# Shaping a minibinder against a YdhG-like domain

The target is a YdhG-like domain-containing protein from a Chloroflexota bacterium. Its site combines an aromatic patch on the strands with neighbouring loops and several charged side chains. The binder has 68 residues and two helices.

Target sequence: MPVGRSGVPTRKLTAKPAKTVDDYIASAPKDRRAALTKLRQTIKAAAPKATEIVSYGMAGFKQGGERVAYFAYWKAHTALYGTSREFIDAHAAELKPYVQSKGTLQFPAGKPLPYGLVTKIVKDRVAEIERAG

Starting binder: QKKVKKKYKIILELLKKLYRLAKKKKEKPAKKENNEEVEELMEIIEEMMEEIIDLIFELEEEEEEEQR

The two are predicted to dock like this:
């Protein structure tokens, strides 16, 4: 029998959609919550003008109507969505272990998230937004 | 592309509903053997949600590039 890549404990999974990023993180398995909280705070520190939302059923951050960063927990990893292809190409060696698709990075559950790298990604996106404004 | 992104968002909402229903069934199983089948279904639904989300963000990136 295949044991899935699930690291999700079975307790307290609810049917209700999360309405806030607090609720979203609380819906995660207990052993994932500290890392997700630090990821949230990392993004907020790098994008101090951004507002938090829940969109697509995940945590999202927007500044001036523009997408800054979105993340979701899954059973085997945490995903960060929307990193530009331009940034990925410019930082290919550093990002290669995490690239899943054009703009999606995946960080294995059970390993420390690369918070410094997340900071670089978010600051680059904020700089891009502010240059356009 | 706008029609395709709308379809992906609808599919994502359906997958989220299916995931919630499967989770409810896992929490109150009629039999223990059904929990393994429900867990496998939940894994498949998660993978499909991840793929749809990737596609939505790829389309959004393409839209932003076209506006430059």
């Amino acid at each position: 029998m295949p044991v899935g890549r699930s690291g999700v404990p079975t307790r307290k999974l609810t049917a209700k959609p999360a309405k806030t990023v607090d609720d979203y993180i609380a819906s995660a398995p207990k052993d994932r919550r500290a890392a997700l909280t630090k990821l949230r705070q990392t993004i907020k520190a790098a994008a101090p003008k951004a507002t938090e939302i829940v969109s697509y059923g995940m945590a999202g951050f927007k500044q001036g109507g523009e997408r800054v960063a979105y993340f979701a927990y899954w059973k085997a990893h945490t995903a960060l969505y929307g990193t530009s292809r331009e940034f990925i190409d410019a930082h290919a060696a550093e990002l290669k272990p995490y690239v899943q698709s054009k703009g999606t990075l995946q960080f294995p559950a059970g390993k420390p998230l690369p918070y410094g790298l997340v900071t670089k990604i978010v600051k680059d996106r904020v700089a891009e937004i502010e240059r356009a404004g | 592309q706008k029609k395709v992104k709308k379809k992906y968002k609808i599919i994502l909402e359906l997958l989220k509903k299916l995931y919630r229903l499967a989770k409810k069934k896992k929490e109150k199983p009629a039999k223990k053997e059904n929990n393994e089948e429900v867990e496998e279904l939940m894994e498949i639904i998660e993978e499909m949600m991840e793929e749809i989300i990737d596609l939505i963000f790829e389309l959004e990136e393409e839209e932003e590039e076209e506006q430059r």

All structures and outcomes here are computed, and none has been checked by experiment. Each round makes substitutions in the current lead, the best binder so far, and is judged against it.

## The face of helix 2

Round 1. Is Lys9Gly + Glu46Met + Glu58Ala expected to increase the binder's affinity for the target?

Prediction: No; a large decrease is expected. In the lead, these positions rest against the target's Tyr56, Trp74 and Lys102, respectively. The variant cannot be placed reliably, so the loss cannot be traced to any one contact.

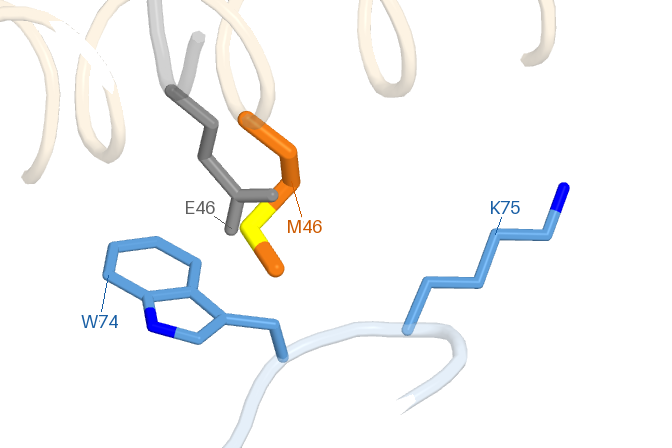
Glu46Met beside the target's Trp74 and Lys75, with the old side chain gray, the new one orange and target residues blue. Throughout, dashed lines are the polar contacts of just the one model drawn; the text goes by what most predictions agree on, which may be fewer bonds.

Round 2. Is the Glu36Ala + Glu50Ser + Glu60Arg variant predicted to strengthen or weaken binding?

Prediction: Weaken it greatly. Binder Glu36 has no lasting contact, but Glu50 lies against target Trp74 and hydrogen-bonds to His77. Binder Glu60 hydrogen-bonds to target Tyr56 and forms a salt bridge with Arg67. Arginine there would face a like charge, a plausible problem, though no dependable pose emerges.

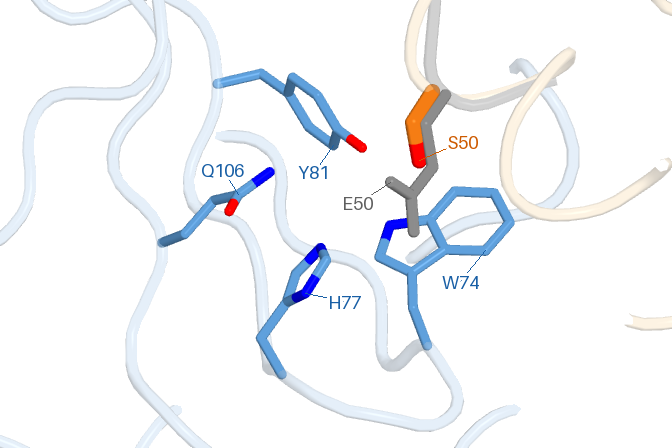
Glu50Ser, laid onto the earlier design's pose, near target Trp74, His77, Tyr81 and Gln106.

Round 3. Would Glu50Ser + Ile56Phe help or hurt the interaction?

Prediction: Hurt, badly. Serine keeps the contact with target Trp74 but hydrogen-bonds to Tyr81 instead of His77. Phenylalanine, like the isoleucine it replaces, meets target Tyr56. The binder shifts, and its Glu60 loses the hydrogen bond to Tyr56; either the shorter side chain or the bulkier one could be responsible.

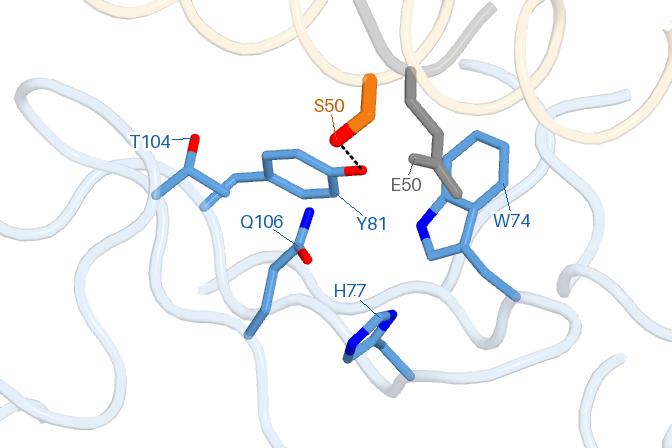
Glu50Ser near target Trp74, His77 and Tyr81.

Round 4. How does Ile53Phe + Glu61Asp change affinity?

Prediction: Probably lowers it sharply. Binder Ile53 nestles among target Met58, Trp74 and Tyr81, while Glu61 only grazes the target near Arg67. An aromatic ring may overfill the isoleucine's space, but the variant's position is too uncertain to show this.

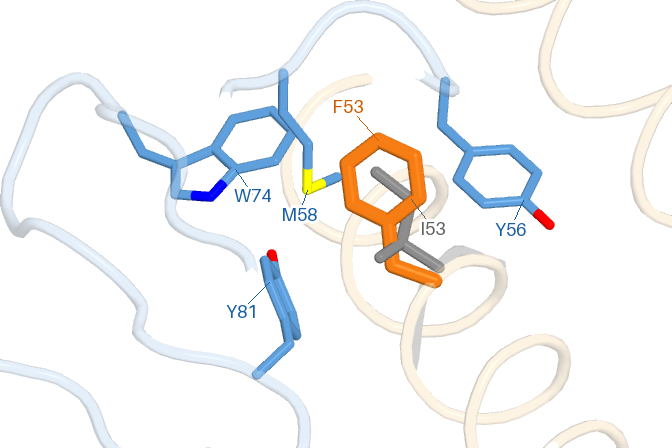
Ile53Phe among target Tyr56, Met58, Trp74 and Tyr81.

Round 5. Is Glu50Leu + Glu61Arg expected to increase affinity?

Prediction: No; a steep decrease is expected. Leucine cannot hydrogen-bond to target His77 as glutamate does, and arginine brings positive charge near target Arg67. Both are inferred drawbacks, since the complex has no trustworthy arrangement.

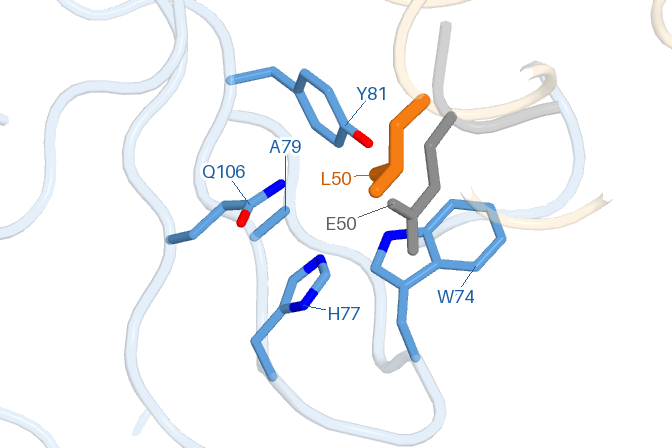
Glu50Leu near target Trp74, His77 and Tyr81.

Round 6. Is Arg20Ala + Glu27Asp + Phe57Tyr predicted to strengthen or weaken binding?

Prediction: Weaken it greatly. On binder helix 1, Arg20 only brushes target Ala15 and Glu27 makes no lasting contact. Binder Phe57 is surrounded by target Tyr56, Arg67, Tyr70 and Tyr81. An added hydroxyl may fit poorly there, although the variant never docks convincingly and the substitutions cannot be separated.

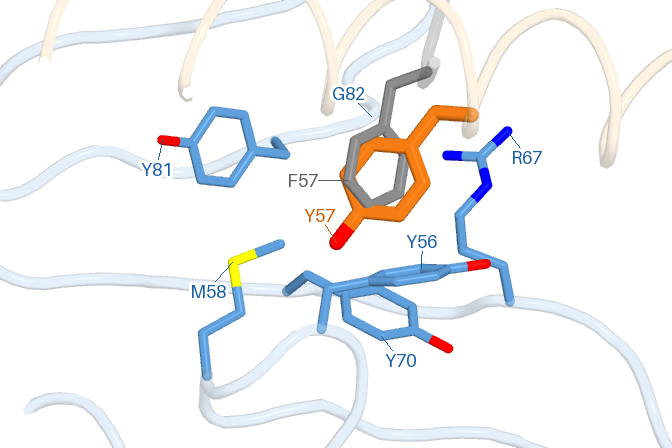
Phe57Tyr among target Tyr56, Arg67, Tyr70 and Tyr81.

Round 7. Would Phe57Ile + Glu61Trp help or hurt?

Prediction: Hurt. Isoleucine keeps the ring's contacts with target Arg67, Tyr70 and Tyr81 but misses Tyr56. Tryptophan spreads over target Arg67 and Gly82 to Ser84. Binder Glu50 gains a hydrogen bond to target Gln106, while binder Glu60 loses its salt bridge to Arg67. The new contacts apparently do not repay the losses.

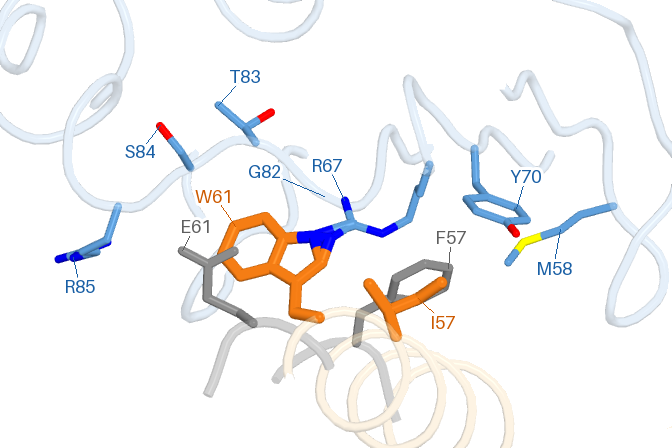
Phe57Ile + Glu61Trp near target Arg67, Tyr70, Gly82, Thr83 and Ser84.

## Around the target's Trp74, Lys75 and Tyr56

Round 8. How does Lys24Arg + Glu43Asp change affinity?

Prediction: Probably raises it. Both substitutions preserve charge. Position 24 on helix 1 has no persistent contact before or after, and the shorter aspartate keeps the salt bridge to target Lys75. The contacts do not explain the gain. This variant becomes the current lead.

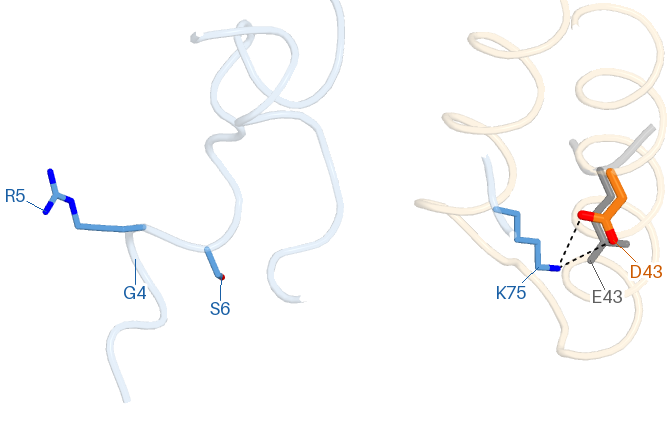
Glu43Asp near target Lys75, Gly4, Arg5 and Ser6.

Round 9. Is Glu50Tyr + Glu62Lys expected to increase affinity?

Prediction: No; a large decrease is expected. In this lead, binder Glu50 hydrogen-bonds to target Trp74 and His77, whereas Glu62 has no stable partner. A rigid ring may be unable to reproduce those bonds, but there is no credible pose to inspect.

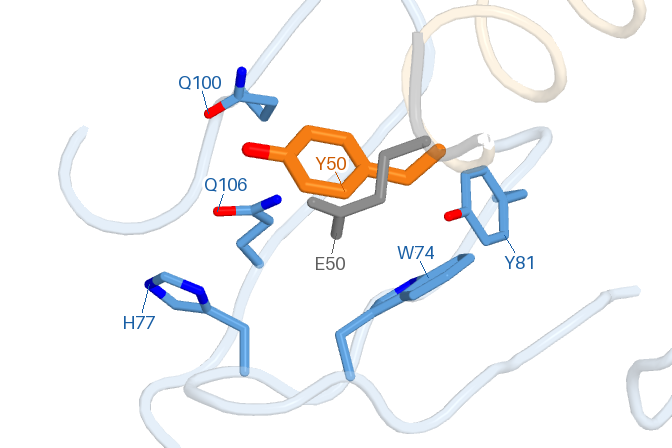
Glu50Tyr near target Trp74, His77 and Tyr81.

Round 10. Is Lys9Glu + Glu50Gln + Glu61Asp predicted to strengthen or weaken binding?

Prediction: Strengthen it. Position 9 stays against target Tyr56 and adds a hydrogen bond to it. Glutamine keeps glutamate's reach, touching target Trp74 and hydrogen-bonding to His77 and now Gln106, though no longer to Trp74. Position 61 trades a hydrogen bond to the target's Arg85 backbone for a salt bridge with Arg67. Binder Glu64 loses its own bridge to Arg67 and nears the like-charged target Glu128.

The credit cannot be divided, and all three substitutions join the current lead. Glu61Asp also appeared in round 4, which casts more suspicion on Ile53Phe there.

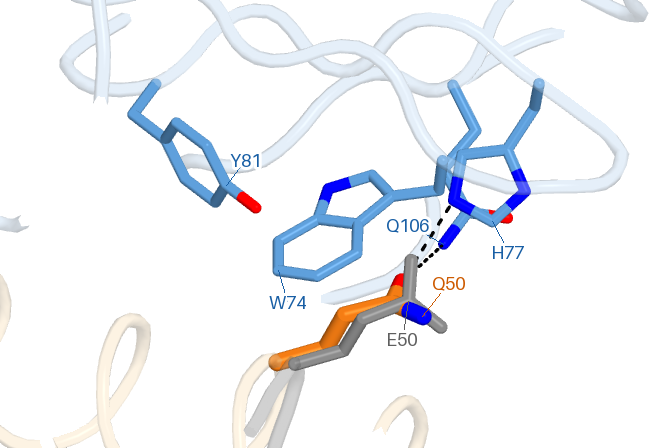
Glu50Gln near target Trp74, His77, Tyr81 and Gln106.

Round 11. Would Lys5Leu help or hurt?

Prediction: Hurt. Near the start of helix 1, lysine just skims target Tyr56, and leucine makes no lasting contact. Binder Glu64 no longer sits close to target Glu128, which ought to be harmless. These small changes offer little explanation, though an exposed position may prefer a polar residue.

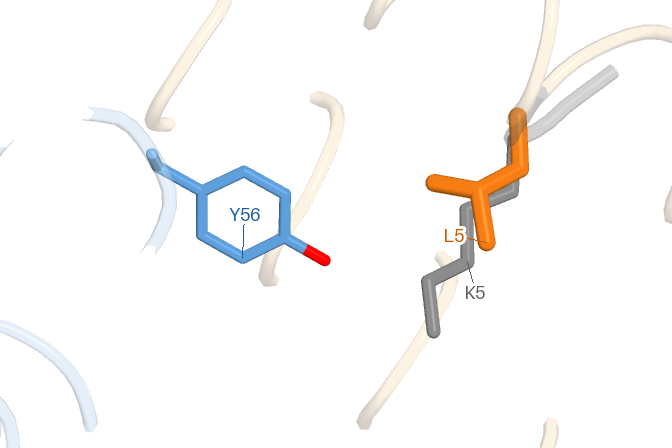
Lys5Leu near target Tyr56.

Round 12. How does Asp43Ser + Glu46Ile change affinity?

Prediction: Probably lowers it sharply. Binder Asp43 pairs with the charge of target Lys75, while Glu46 lies against Trp74 and Lys75 and hydrogen-bonds to the latter's backbone. Removing both carboxylates likely loosens this edge, and the variant finds no reliable placement.

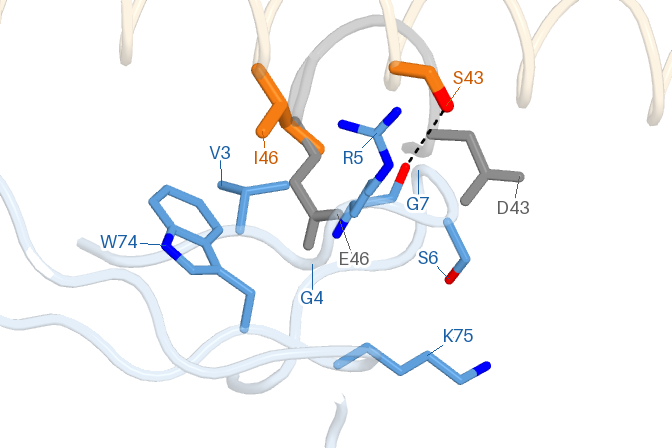
Asp43Ser + Glu46Ile near target Trp74, Lys75 and the stretch from Val3 to Gly7.

## The binder's outer surface and the middle of helix 2

Round 13. Is Lys5Leu + Leu14Arg + Asn34Ile expected to increase affinity?

Prediction: No; a decrease is expected. Position 5 again loses its faint contact with target Tyr56. Position 14 in helix 1 and position 34 in the loop have no steady partners in either form. Elsewhere, binder Glu9 loses its hydrogen bond to target Tyr56, and Glu64 its salt bridge to target Arg125. Lys5Leu is unfavorable alone, so the others need not be at fault.

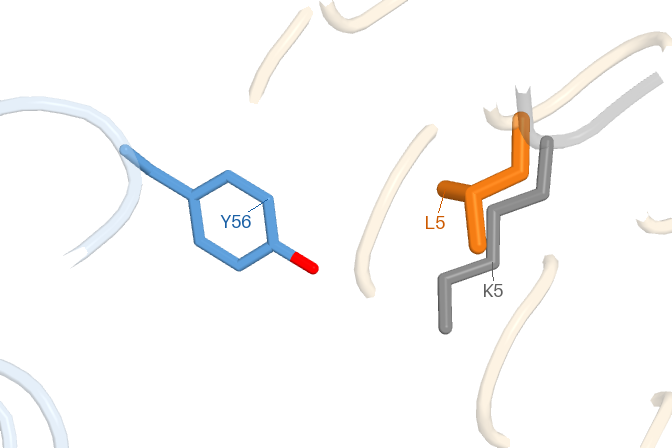
Lys5Leu and the target's Tyr56.

Round 14. Is Met49Gln predicted to strengthen or weaken binding?

Prediction: Neither; predicted binding stays about the same. Glutamine lies against target Trp74 as methionine does, suggesting that a polar side chain of similar length will serve. Binder Lys16 gains a hydrogen bond to the target's Tyr56 backbone and a contact with Gly57, without net benefit. The lead keeps methionine.

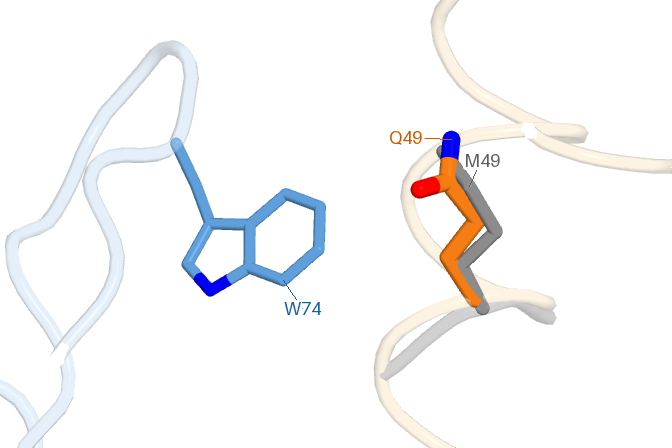
Met49Gln beside target Trp74.

Round 15. Would Asp54Phe + Glu60Arg help or hurt?

Prediction: Hurt, badly. Position 54 exchanges its hydrogen bond to target Thr104 for contact with Lys102. Arginine at 60 loses both the hydrogen bond to target Tyr56 and the salt bridge to Arg67, which it now scarcely reaches. Binder Glu64 also loses target Arg125. Charge repulsion would fit this round and round 2, though neither isolates it.

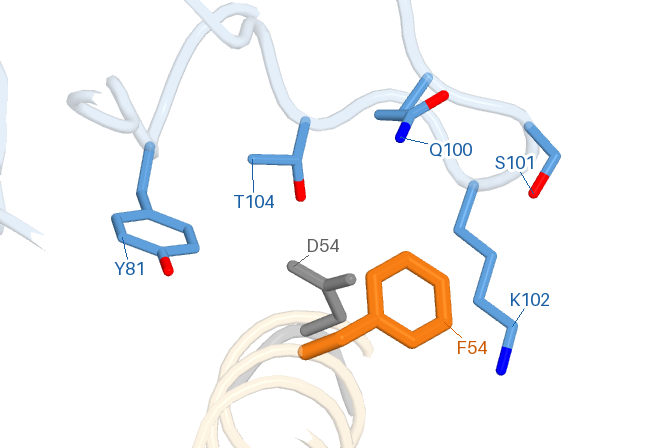
Asp54Phe near target Tyr81, Ser101, Lys102 and Thr104.

Round 16. How does Asp54Pro change affinity?

Prediction: Probably lowers it. Proline touches target Tyr81 but gives up the hydrogen bond to Thr104, as phenylalanine did, and it may also strain the helix. Binder Lys16 settles against target Tyr56, while Glu64 again loses its bridge to target Arg125.

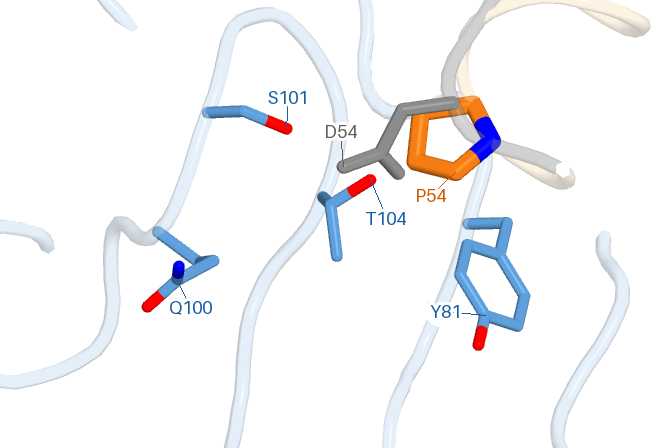
Asp54Pro near target Tyr81, Ser101 and Thr104.

## Helix 1 and the target's loops

Round 17. Is Lys16Gln expected to increase affinity?

Prediction: Yes, an increase is expected. Lysine only brushes target Tyr56 and Gly57, whereas glutamine hydrogen-bonds to the Tyr56 backbone. The gain comes despite binder Gln50 losing its bond to target Gln106. Lysine made a similar backbone bond in round 14 without net gain, so the neutral amide itself may suit this spot. The substitution joins the current lead.

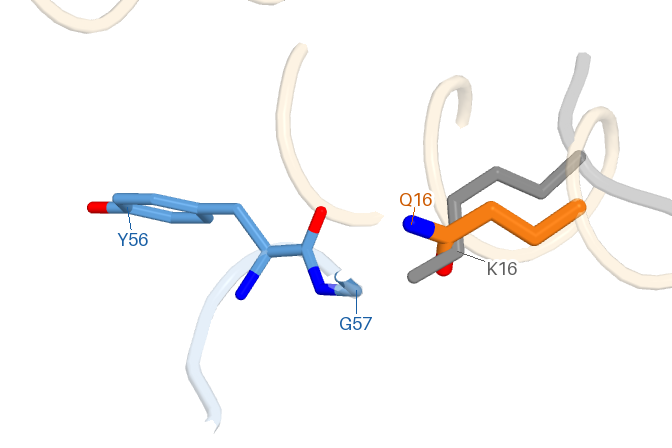
Lys16Gln beside target Tyr56 and Gly57.

Round 18. Is Glu9Trp + Arg20Tyr + Glu27Gln predicted to strengthen or weaken binding?

Prediction: Weaken it. Tryptophan still touches target Tyr56 but lacks glutamate's hydrogen bond. Binder Arg20, which in this lead bonds to the target's Ala15 backbone and rests on Pro17, becomes a ring lying along Leu13 to Ala15. Position 27 stays out of contact. The aromatic contacts seem a poor exchange for the hydrogen bonds.

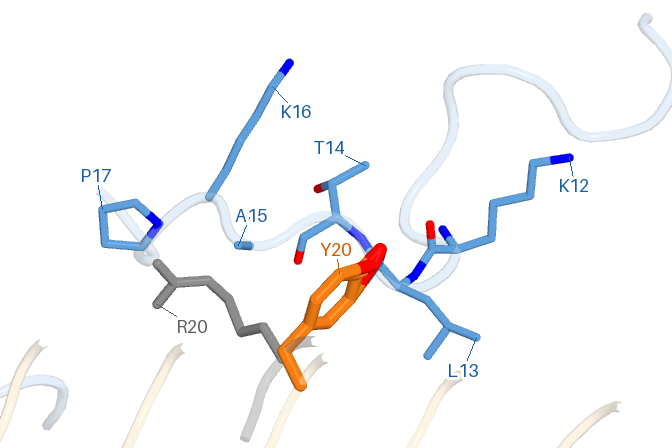
Arg20Tyr beside the target's stretch from Lys12 to Pro17.

## What this target wants from a binder

The best design is the one from round 17, carrying Lys9Glu + Lys16Gln + Lys24Arg + Glu43Asp + Glu50Gln + Glu61Asp. It is predicted to bind far better than the starting design, and its interface is modelled with confidence.

Final binder: QKKVKKKYEIILELLQKLYRLAKRKKEKPAKKENNEEVEELMDIIEEMMQEIIDLIFELEDEEEEEQR

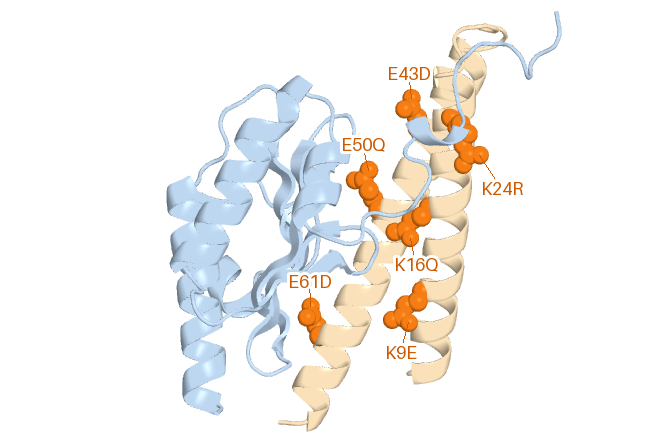
The final complex, with the target pale blue, the binder pale orange and side chains that differ from the start as orange spheres.

The predictions favor a closely fitted hydrophobic center. Binder Ile53 and Phe57 cover the target's Met58 and neighbouring aromatic rings, while binder Leu12 and Ile56 meet target Tyr56. Position 49 accepts methionine or glutamine against target Trp74.

Around that center, they favor polar side chains of the right reach. Binder Glu9, Gln16 and Glu60 hydrogen-bond to target Tyr56, Gln50 to His77, Asp54 to Ser101 and Thr104, and Arg20 to the Ala15 backbone. Acidic residues meet the target's positive charges: binder Glu39, Asp43 and Glu46 gather at Lys75, Glu60 and Asp61 at Arg67, and Glu64 at Arg125.

The predictions disfavor leucine at binder position 5 and proline at 54, each tested alone. From combined substitutions, and so less certainly, they also discourage reshaping 53, 56 or 57, placing arginine opposite target Arg67, stripping the acids from around target Lys75, and trading hydrogen-bonding side chains for mere bulk.